A minibinder against a bacterial GIY-YIG domain

The target was a bacterial protein containing a GIY-YIG domain, a fold commonly found in nucleases.

Target sequence: MSDWFCYLLRCADDTLYCGITNDLEKRLVAHNAGEGAKYTRGRTPVMLLYRENCVDKSAALKREIQIKRLPRAQKWLLCGISPQAVG

The starting binder was a helical protein of 78 residues: SEEEEMLEIEVILLLMIYAEVAKELGGVSENDDKAMDELQDLASDRMEKVTEKELNKFVEKMRKNPAYAKAIKKVLLQ

Folding the sequences together gives this model.
Amino acid sequence: MSDWFCYLLRCADDTLYCGITNDLEKRLVAHNAGEGAKYTRGRTPVMLLYRENCVDKSAALKREIQIKRLPRAQKWLLCGISPQAVG
Amino acid sequence: SEEEEMLEIEVILLLMIYAEVAKELGGVSENDDKAMDELQDLASDRMEKVTEKELNKFVEKMRKNPAYAKAIKKVLLQ
């Protein structure tokens, strides 16, 4: 298993942010310290809802592309949360 | 499968967009977490704006040159 992850965050405004990283703990700390991605800086605190270990960086990039294309309801289902329960 | 091949080519396109955006930003150090996040955000936004027509044209080019596609992916992942 590589260090690469594809992940979903729940932002404070109930939007979902998808990213990849080779150090998930460091990335989560950075997001919540307001030093993460521009998208999440105005939407903290963020909560890690989904993570997937990938075999390498290429696999993480593939998963990021796939996940970003999912309808919002399907992204929530991936996180194990019913779309009806969220909204 | 054709879907897996398409996804491989889309990864190449995304990697090329990362390289293009990094160049526009004047180079990005992998140790600069804030700059890497900005790079990721800008590259993702640009990838989402690629039209189906543009993507299909890129896919056709990569399919005609599979050895080149494999080589360029390897270089860009380094």

The site comprised the target's helical stretch from Lys57 to Arg69 and a neighboring region from Arg27 to Arg41, both rich in basic side chains. All structures and binding outcomes here were computed by a prediction model, not measured. Each candidate was made from the working design, the best binder up to that point, and compared with it. Mutations were carried forward only where stated.

The first candidate combined Leu7Tyr and Asp37Ser. Binder Leu7, in helix 1, had packed against target Lys62, Ile65 and Gln66, while Asp37, in helix 2, had touched target Gly36 and formed a salt bridge with Arg27. The predicted outcome for engagement of the target was a large loss. The model could not place the binder reliably, and either mutation might have been responsible.

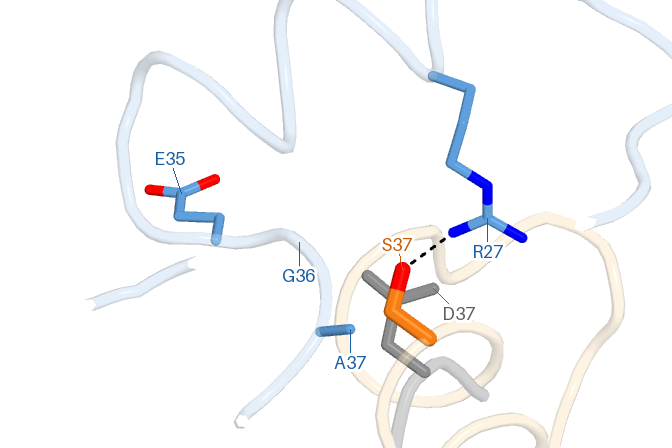
Asp37Ser near target Arg27, Glu35, Gly36 and Ala37, with the old side chain gray, the new one orange and target residues blue. Throughout, dashed lines are the polar contacts of just the one model drawn; the text goes by what most predictions agree on, which may be fewer bonds.

Glu8Val came with Lys34Gly. Binder Glu8 had lain against target Lys62 in a salt bridge, and Lys34 had only grazed target Glu35 and Arg41. With both mutations, affinity was expected to fall steeply. No dependable binding geometry emerged. Removing the ion pair and putting flexible glycine into helix 2 were both plausible causes.

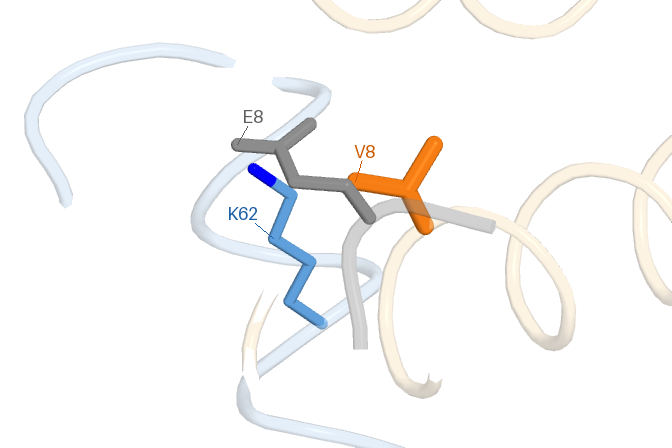
Glu8Val beside target Lys62.

Ser44Asp replaced a helix 2 serine that had hydrogen bonded to target Lys68. In the model, the variant behaved much like the working design. Aspartate formed a salt bridge with Lys68 but also approached target Glu64, so attraction and repulsion may have cancelled.

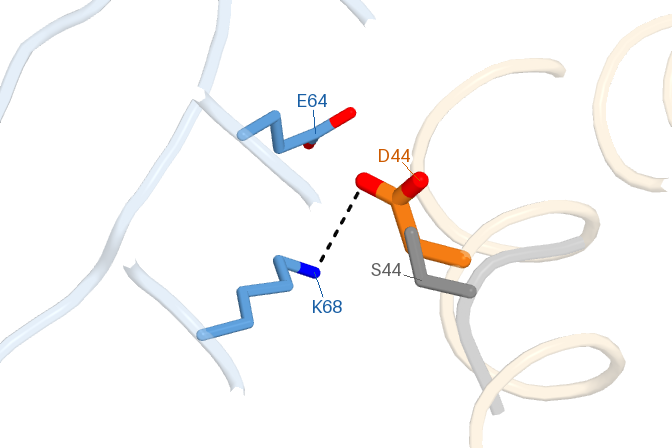
Ser44Asp with target Glu64 and Lys68.

Glu48Asp shortened a helix 2 side chain that had scarcely reached target Lys68. Predicted binding remained comparable. Aspartate kept the charge and the marginal contact, which probably left little to change.

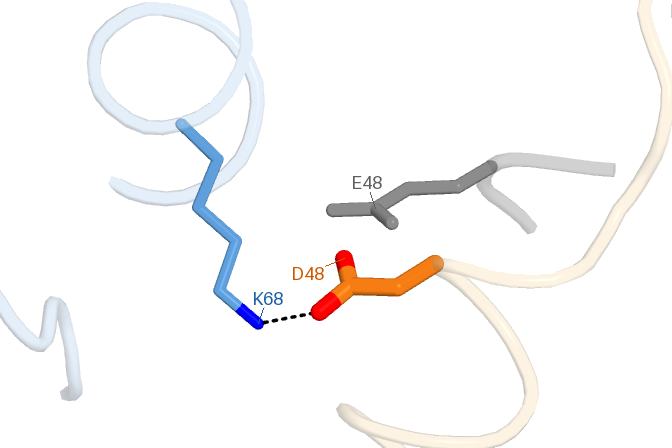
Glu48Asp near target Lys68.

Leu7Asp put a carboxylate where leucine had rested on target Lys62, Ile65 and Gln66. The computed outcome was a large loss, with no reliable placement of the binder. Despite the basic residues nearby, this spot seemed to need a side chain that could cover isoleucine and the hydrocarbon stem of lysine.

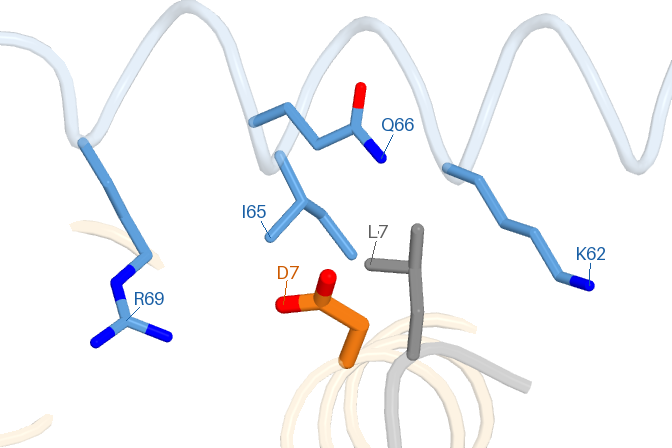
Leu7Asp with target Lys62, Ile65, Gln66 and Arg69.

Tyr18Arg exchanged a helix 1 ring that had only brushed target Leu61 and Glu64. Affinity was predicted to rise, and this candidate became the working design. Arginine lay near the like charge of target Lys57, and binder Ser44 lost its hydrogen bond to target Lys68, so the contacts did not explain the gain.

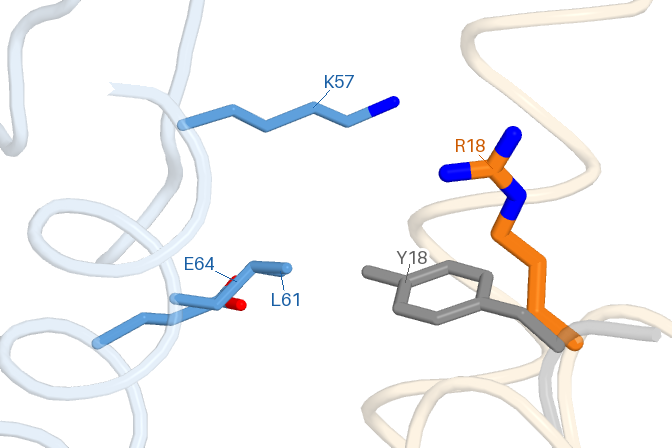
Tyr18Arg with target Lys57, Leu61 and Glu64.

Leu7Glu was paired with Asp37Glu. Binder Leu7 had been packing on target Lys62 and Gln66, and Asp37 had leaned on target Arg27 in a salt bridge. The variant was modelled as a compromised binder. Glu37 preserved both interactions, whereas Glu7 traded its packing for a hydrogen bond to Gln66, and binder Glu8 no longer packed on Lys62. This pointed toward position 7, although the mutations were not separated.

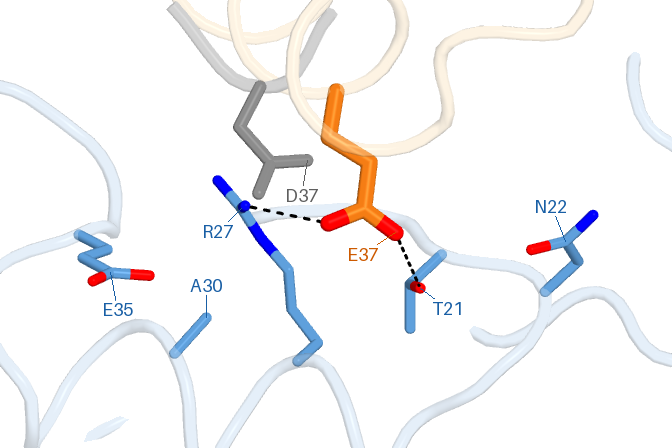
Asp37Glu with target Thr21, Asn22, Arg27, Ala30 and Glu35.

Leu77Val trimmed a helix 4 residue that had sat against target Lys57 and Ser58. Predicted binding deteriorated. Valine hardly reached Ser58 and was probably too short. Binder Leu14 gained packing on target Leu61, but Gln40 lost its hydrogen bond to target Glu64.

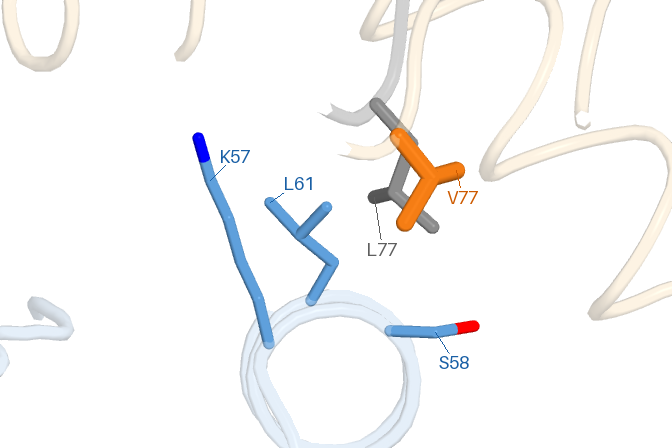
Leu77Val with target Lys57, Ser58 and Leu61.

Leu7Asp was tried again, now alongside Arg18, removing the leucine that contacted target Lys62 and Gln66. The predicted outcome was once more a large loss. The binder's position was uncertain, suggesting that Arg18 could not make up for the missing nonpolar contact.

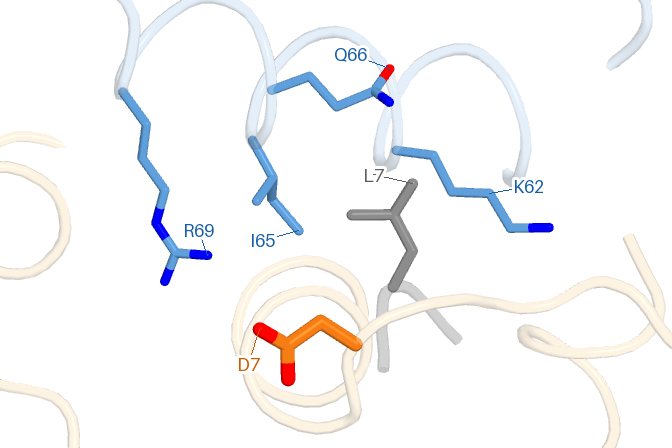
Leu7Asp, laid onto the earlier design's pose, with target Lys62, Ile65, Gln66 and Arg69.

Leu77Phe enlarged the side chain that met target Lys57 and Ser58. Affinity was expected to fall. The ring packed on Ser58 and Leu61 instead, while binder Glu8 lost its packing on target Lys62, and binder Gln40 and Lys73 lost hydrogen bonds to target Glu64 and Ser58. With valine also disfavored, leucine's particular size and shape appeared to matter.

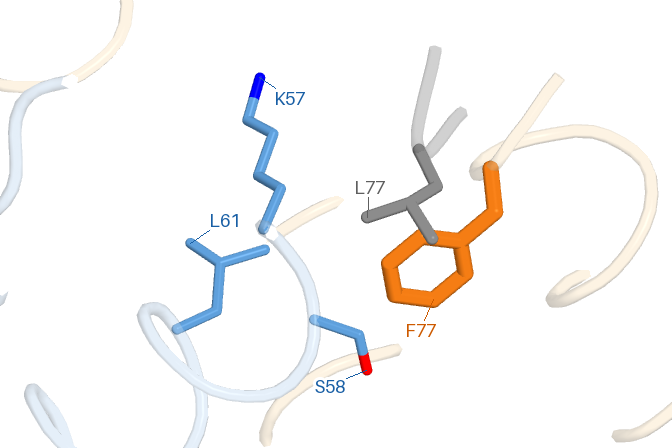
Leu77Phe with target Lys57, Ser58 and Leu61.

Asp41Met and Leu77Trp were introduced together. Binder Asp41, in helix 2, had touched target Ala37, and Leu77 had packed on target Lys57 and Ser58. The variant was predicted to be a severely compromised binder. Methionine packed on target Tyr17, His31 and Thr40, with a backbone hydrogen bond to Tyr17, and tryptophan lay on Ser58 and Leu61. Binder Ser44 regained its bond to target Lys68, but the Gln40 and Lys73 hydrogen bonds vanished, as with phenylalanine. The added bulk may have shifted the binder, though neither mutation could be blamed alone.

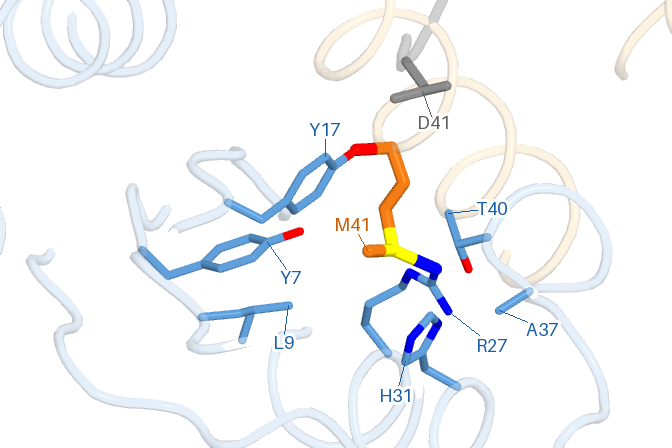
Asp41Met with target Tyr7, Leu9, Tyr17, Arg27, His31, Ala37 and Thr40.

Arg18Gly removed the side chain that had stood near target Lys57. Modelled binding deteriorated sharply, and no trustworthy complex was obtained. Relief of repulsion should have helped, so the likelier explanation was that glycine destabilized helix 1, which arginine and tyrosine could both support.

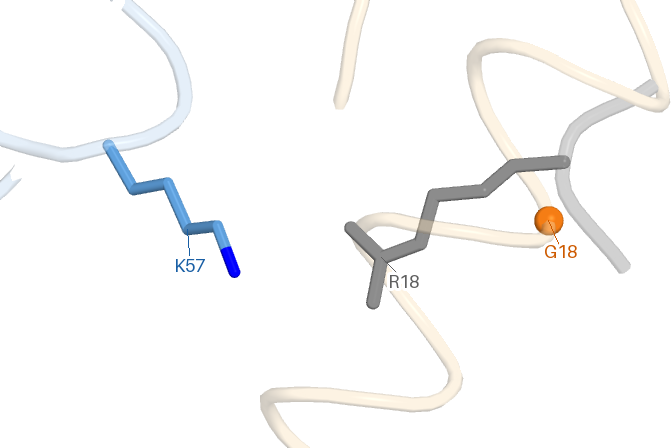
Arg18Gly near target Lys57.

Glu10Leu replaced a helix 1 residue that had packed on target Ile65 and paired with Arg69. The computed outcome was a loss. Leucine kept the Ile65 contact but could not form the salt bridge. Glutamate probably suited this position because its stem and its charged tip each had a partner.

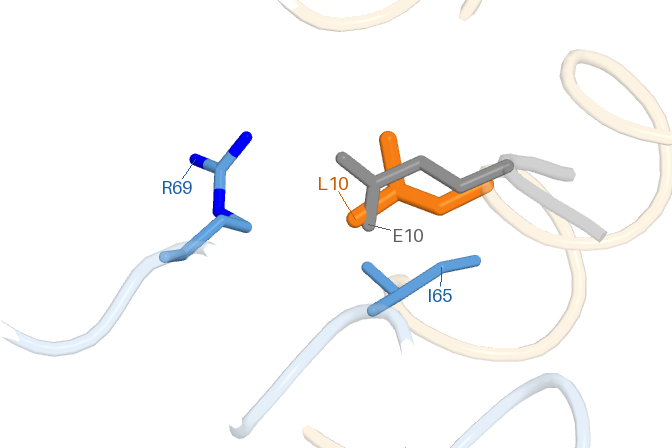
Glu10Leu with target Ile65 and Arg69.

Asp37Trp put an indole in place of the carboxylate that had touched and paired with target Arg27. Affinity was predicted to rise, and the mutation joined Arg18 in the working design. Tryptophan packed against Arg27 and Ala30. Aromatic rings associate well with arginine, and the broader contact apparently outweighed the lost salt bridge.

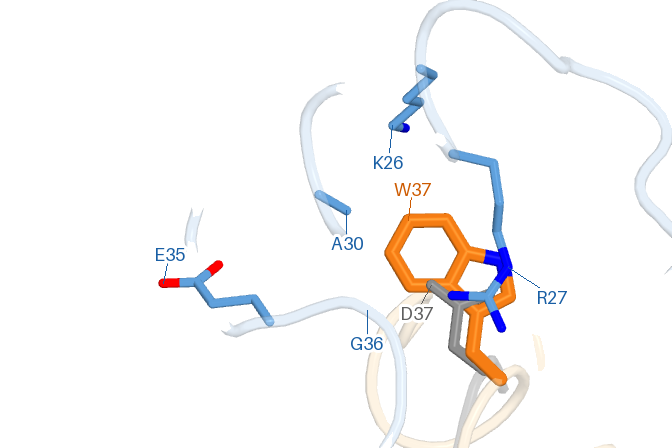
Asp37Trp with target Lys26, Arg27, Ala30, Glu35 and Gly36.

Lys64Ala changed a residue in binder helix 3 that had no persistent contact with the target. The variant was modelled as about equivalent to the working design. Alanine also stayed clear of the target and presumably maintained the helix.

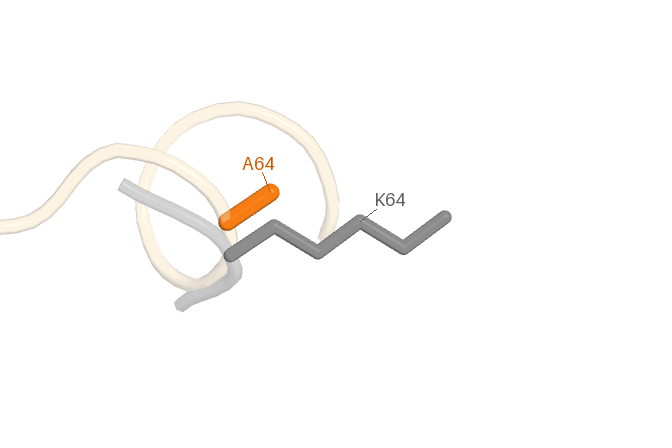
Lys64Ala, with no target residue close enough to be drawn.

Leu7Lys placed a positive charge where leucine had met target Lys62 and Gln66. Predicted binding deteriorated greatly, leaving the binder without a well-defined position. Repulsion from Lys62 may have contributed, but acids had also fared poorly here, making lost nonpolar packing the likely common cause.

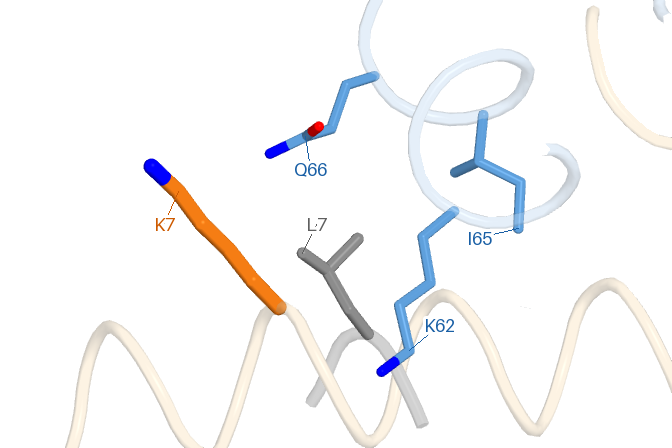
Leu7Lys, laid onto the earlier design's pose, with target Lys62, Ile65 and Gln66.

Leu7Asn substituted a neutral amide for the same leucine on target Lys62 and Gln66. The predicted outcome was a large loss, again without a credible complex. Because asparagine is uncharged and close to leucine in size, polarity itself seemed to be unwelcome.

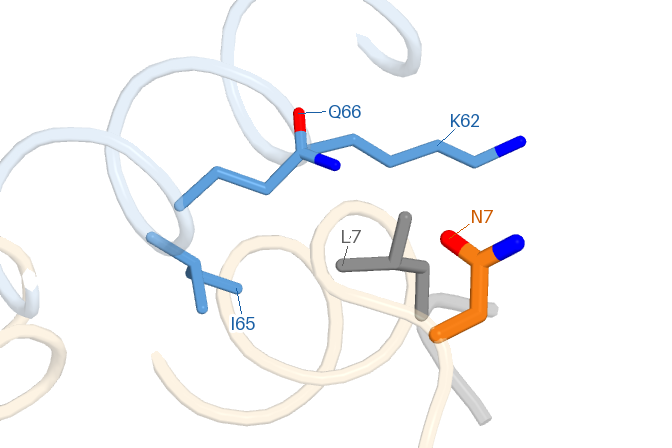
Leu7Asn, laid onto the earlier design's pose, with target Lys62, Ile65 and Gln66.

Leu15Ile came with Leu55Tyr. Binder Leu15, in helix 1, had packed on target Leu61, and Leu55, in helix 3, had just skimmed target Arg69. Affinity was expected to fall. Isoleucine scarcely met Leu61, tyrosine made no lasting target contact, and binder Glu48 lost packing on target Lys68. Looser packing was a possible cause, but neither mutation was isolated.

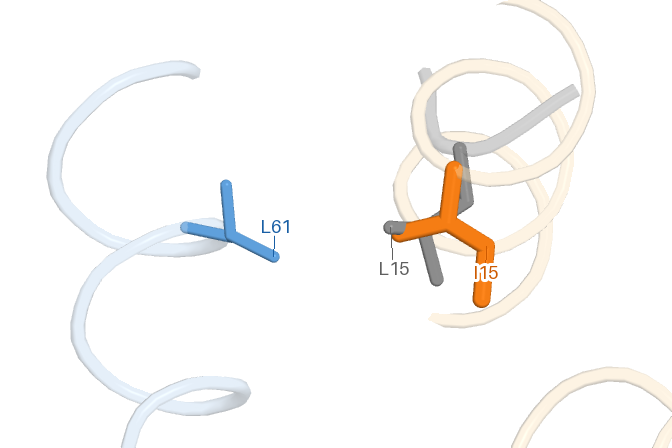
Leu15Ile beside target Leu61.

Gln40Arg was combined with Ser44Asp in helix 2. Binder Gln40 had by then only grazed target Ile20 and Glu64, and Ser44 had been hydrogen bonded to Glu64. The variant was predicted to be an improved binder, and both mutations were kept. Asp44 paired with target Lys68, although it sat near Glu64, and Arg40 approached the like charge of target Arg27. Binder Trp37 gained packing on target His31 and Gly36 and a hydrogen bond to the Glu35 backbone. Meanwhile, binder Leu14 and Leu15 lost packing on target Ile65 and Leu61, and Asp33 lost its salt bridge to target Lys26. Better seating of the tryptophan may have explained the gain. Ser44Asp alone had made little difference in an earlier background, so credit remained with the pair.

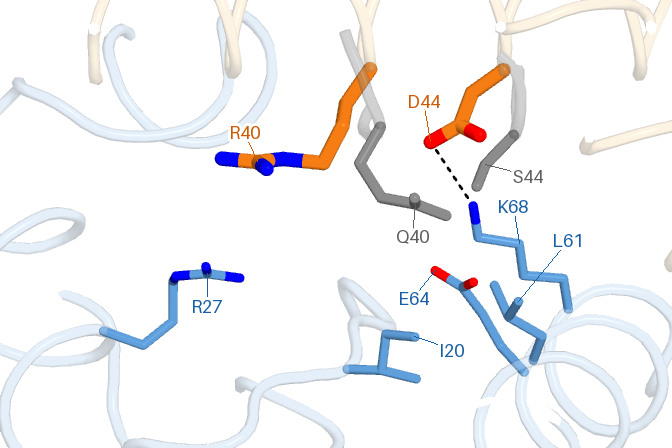
Gln40Arg and Ser44Asp with target Ile20, Arg27, Leu61, Glu64 and Lys68.

The best design overall carried Tyr18Arg, Asp37Trp, Gln40Arg and Ser44Asp. It was predicted to bind far better than the starting design, with a confidently modelled interface.

Final sequence: SEEEEMLEIEVILLLMIRAEVAKELGGVSENDDKAMWELRDLADDRMEKVTEKELNKFVEKMRKNPAYAKAIKKVLLQ

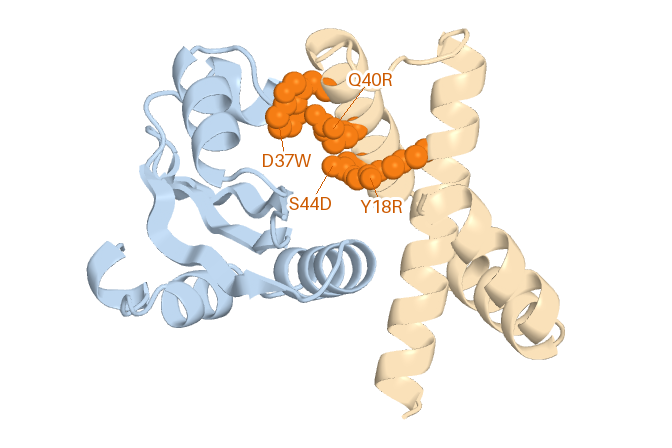
The final complex, with the target pale blue, the binder pale orange and side chains that differ from the start as orange spheres.

The predictions favored nonpolar packing bordered by acidic side chains. In binder helix 1, Leu7 covered target Lys62, Ile65 and Gln66, and Glu10 paired with target Arg69. Val11, never varied, lay on target Leu61 and Lys62, while binder Glu4 and Glu8 formed salt bridges with Lys62. In helix 2, tryptophan was preferred at position 37, against target Arg27, His31, Gly36 and Ala37, with binder Asp41 and Asp44 meeting target Arg41 and Lys68. Helix 4 was best served by leucine at position 77, on target Lys57 and Ser58, beside the hydrogen bond from binder Lys73 to Ser58. Arginine was favored at binder position 18, and at 40 together with Asp44, for reasons that charge pairing did not explain. The predictions argued against polar or charged residues at binder position 7, loss of the acid at 10, glycine at 18, and either a smaller or an aromatic side chain at 77.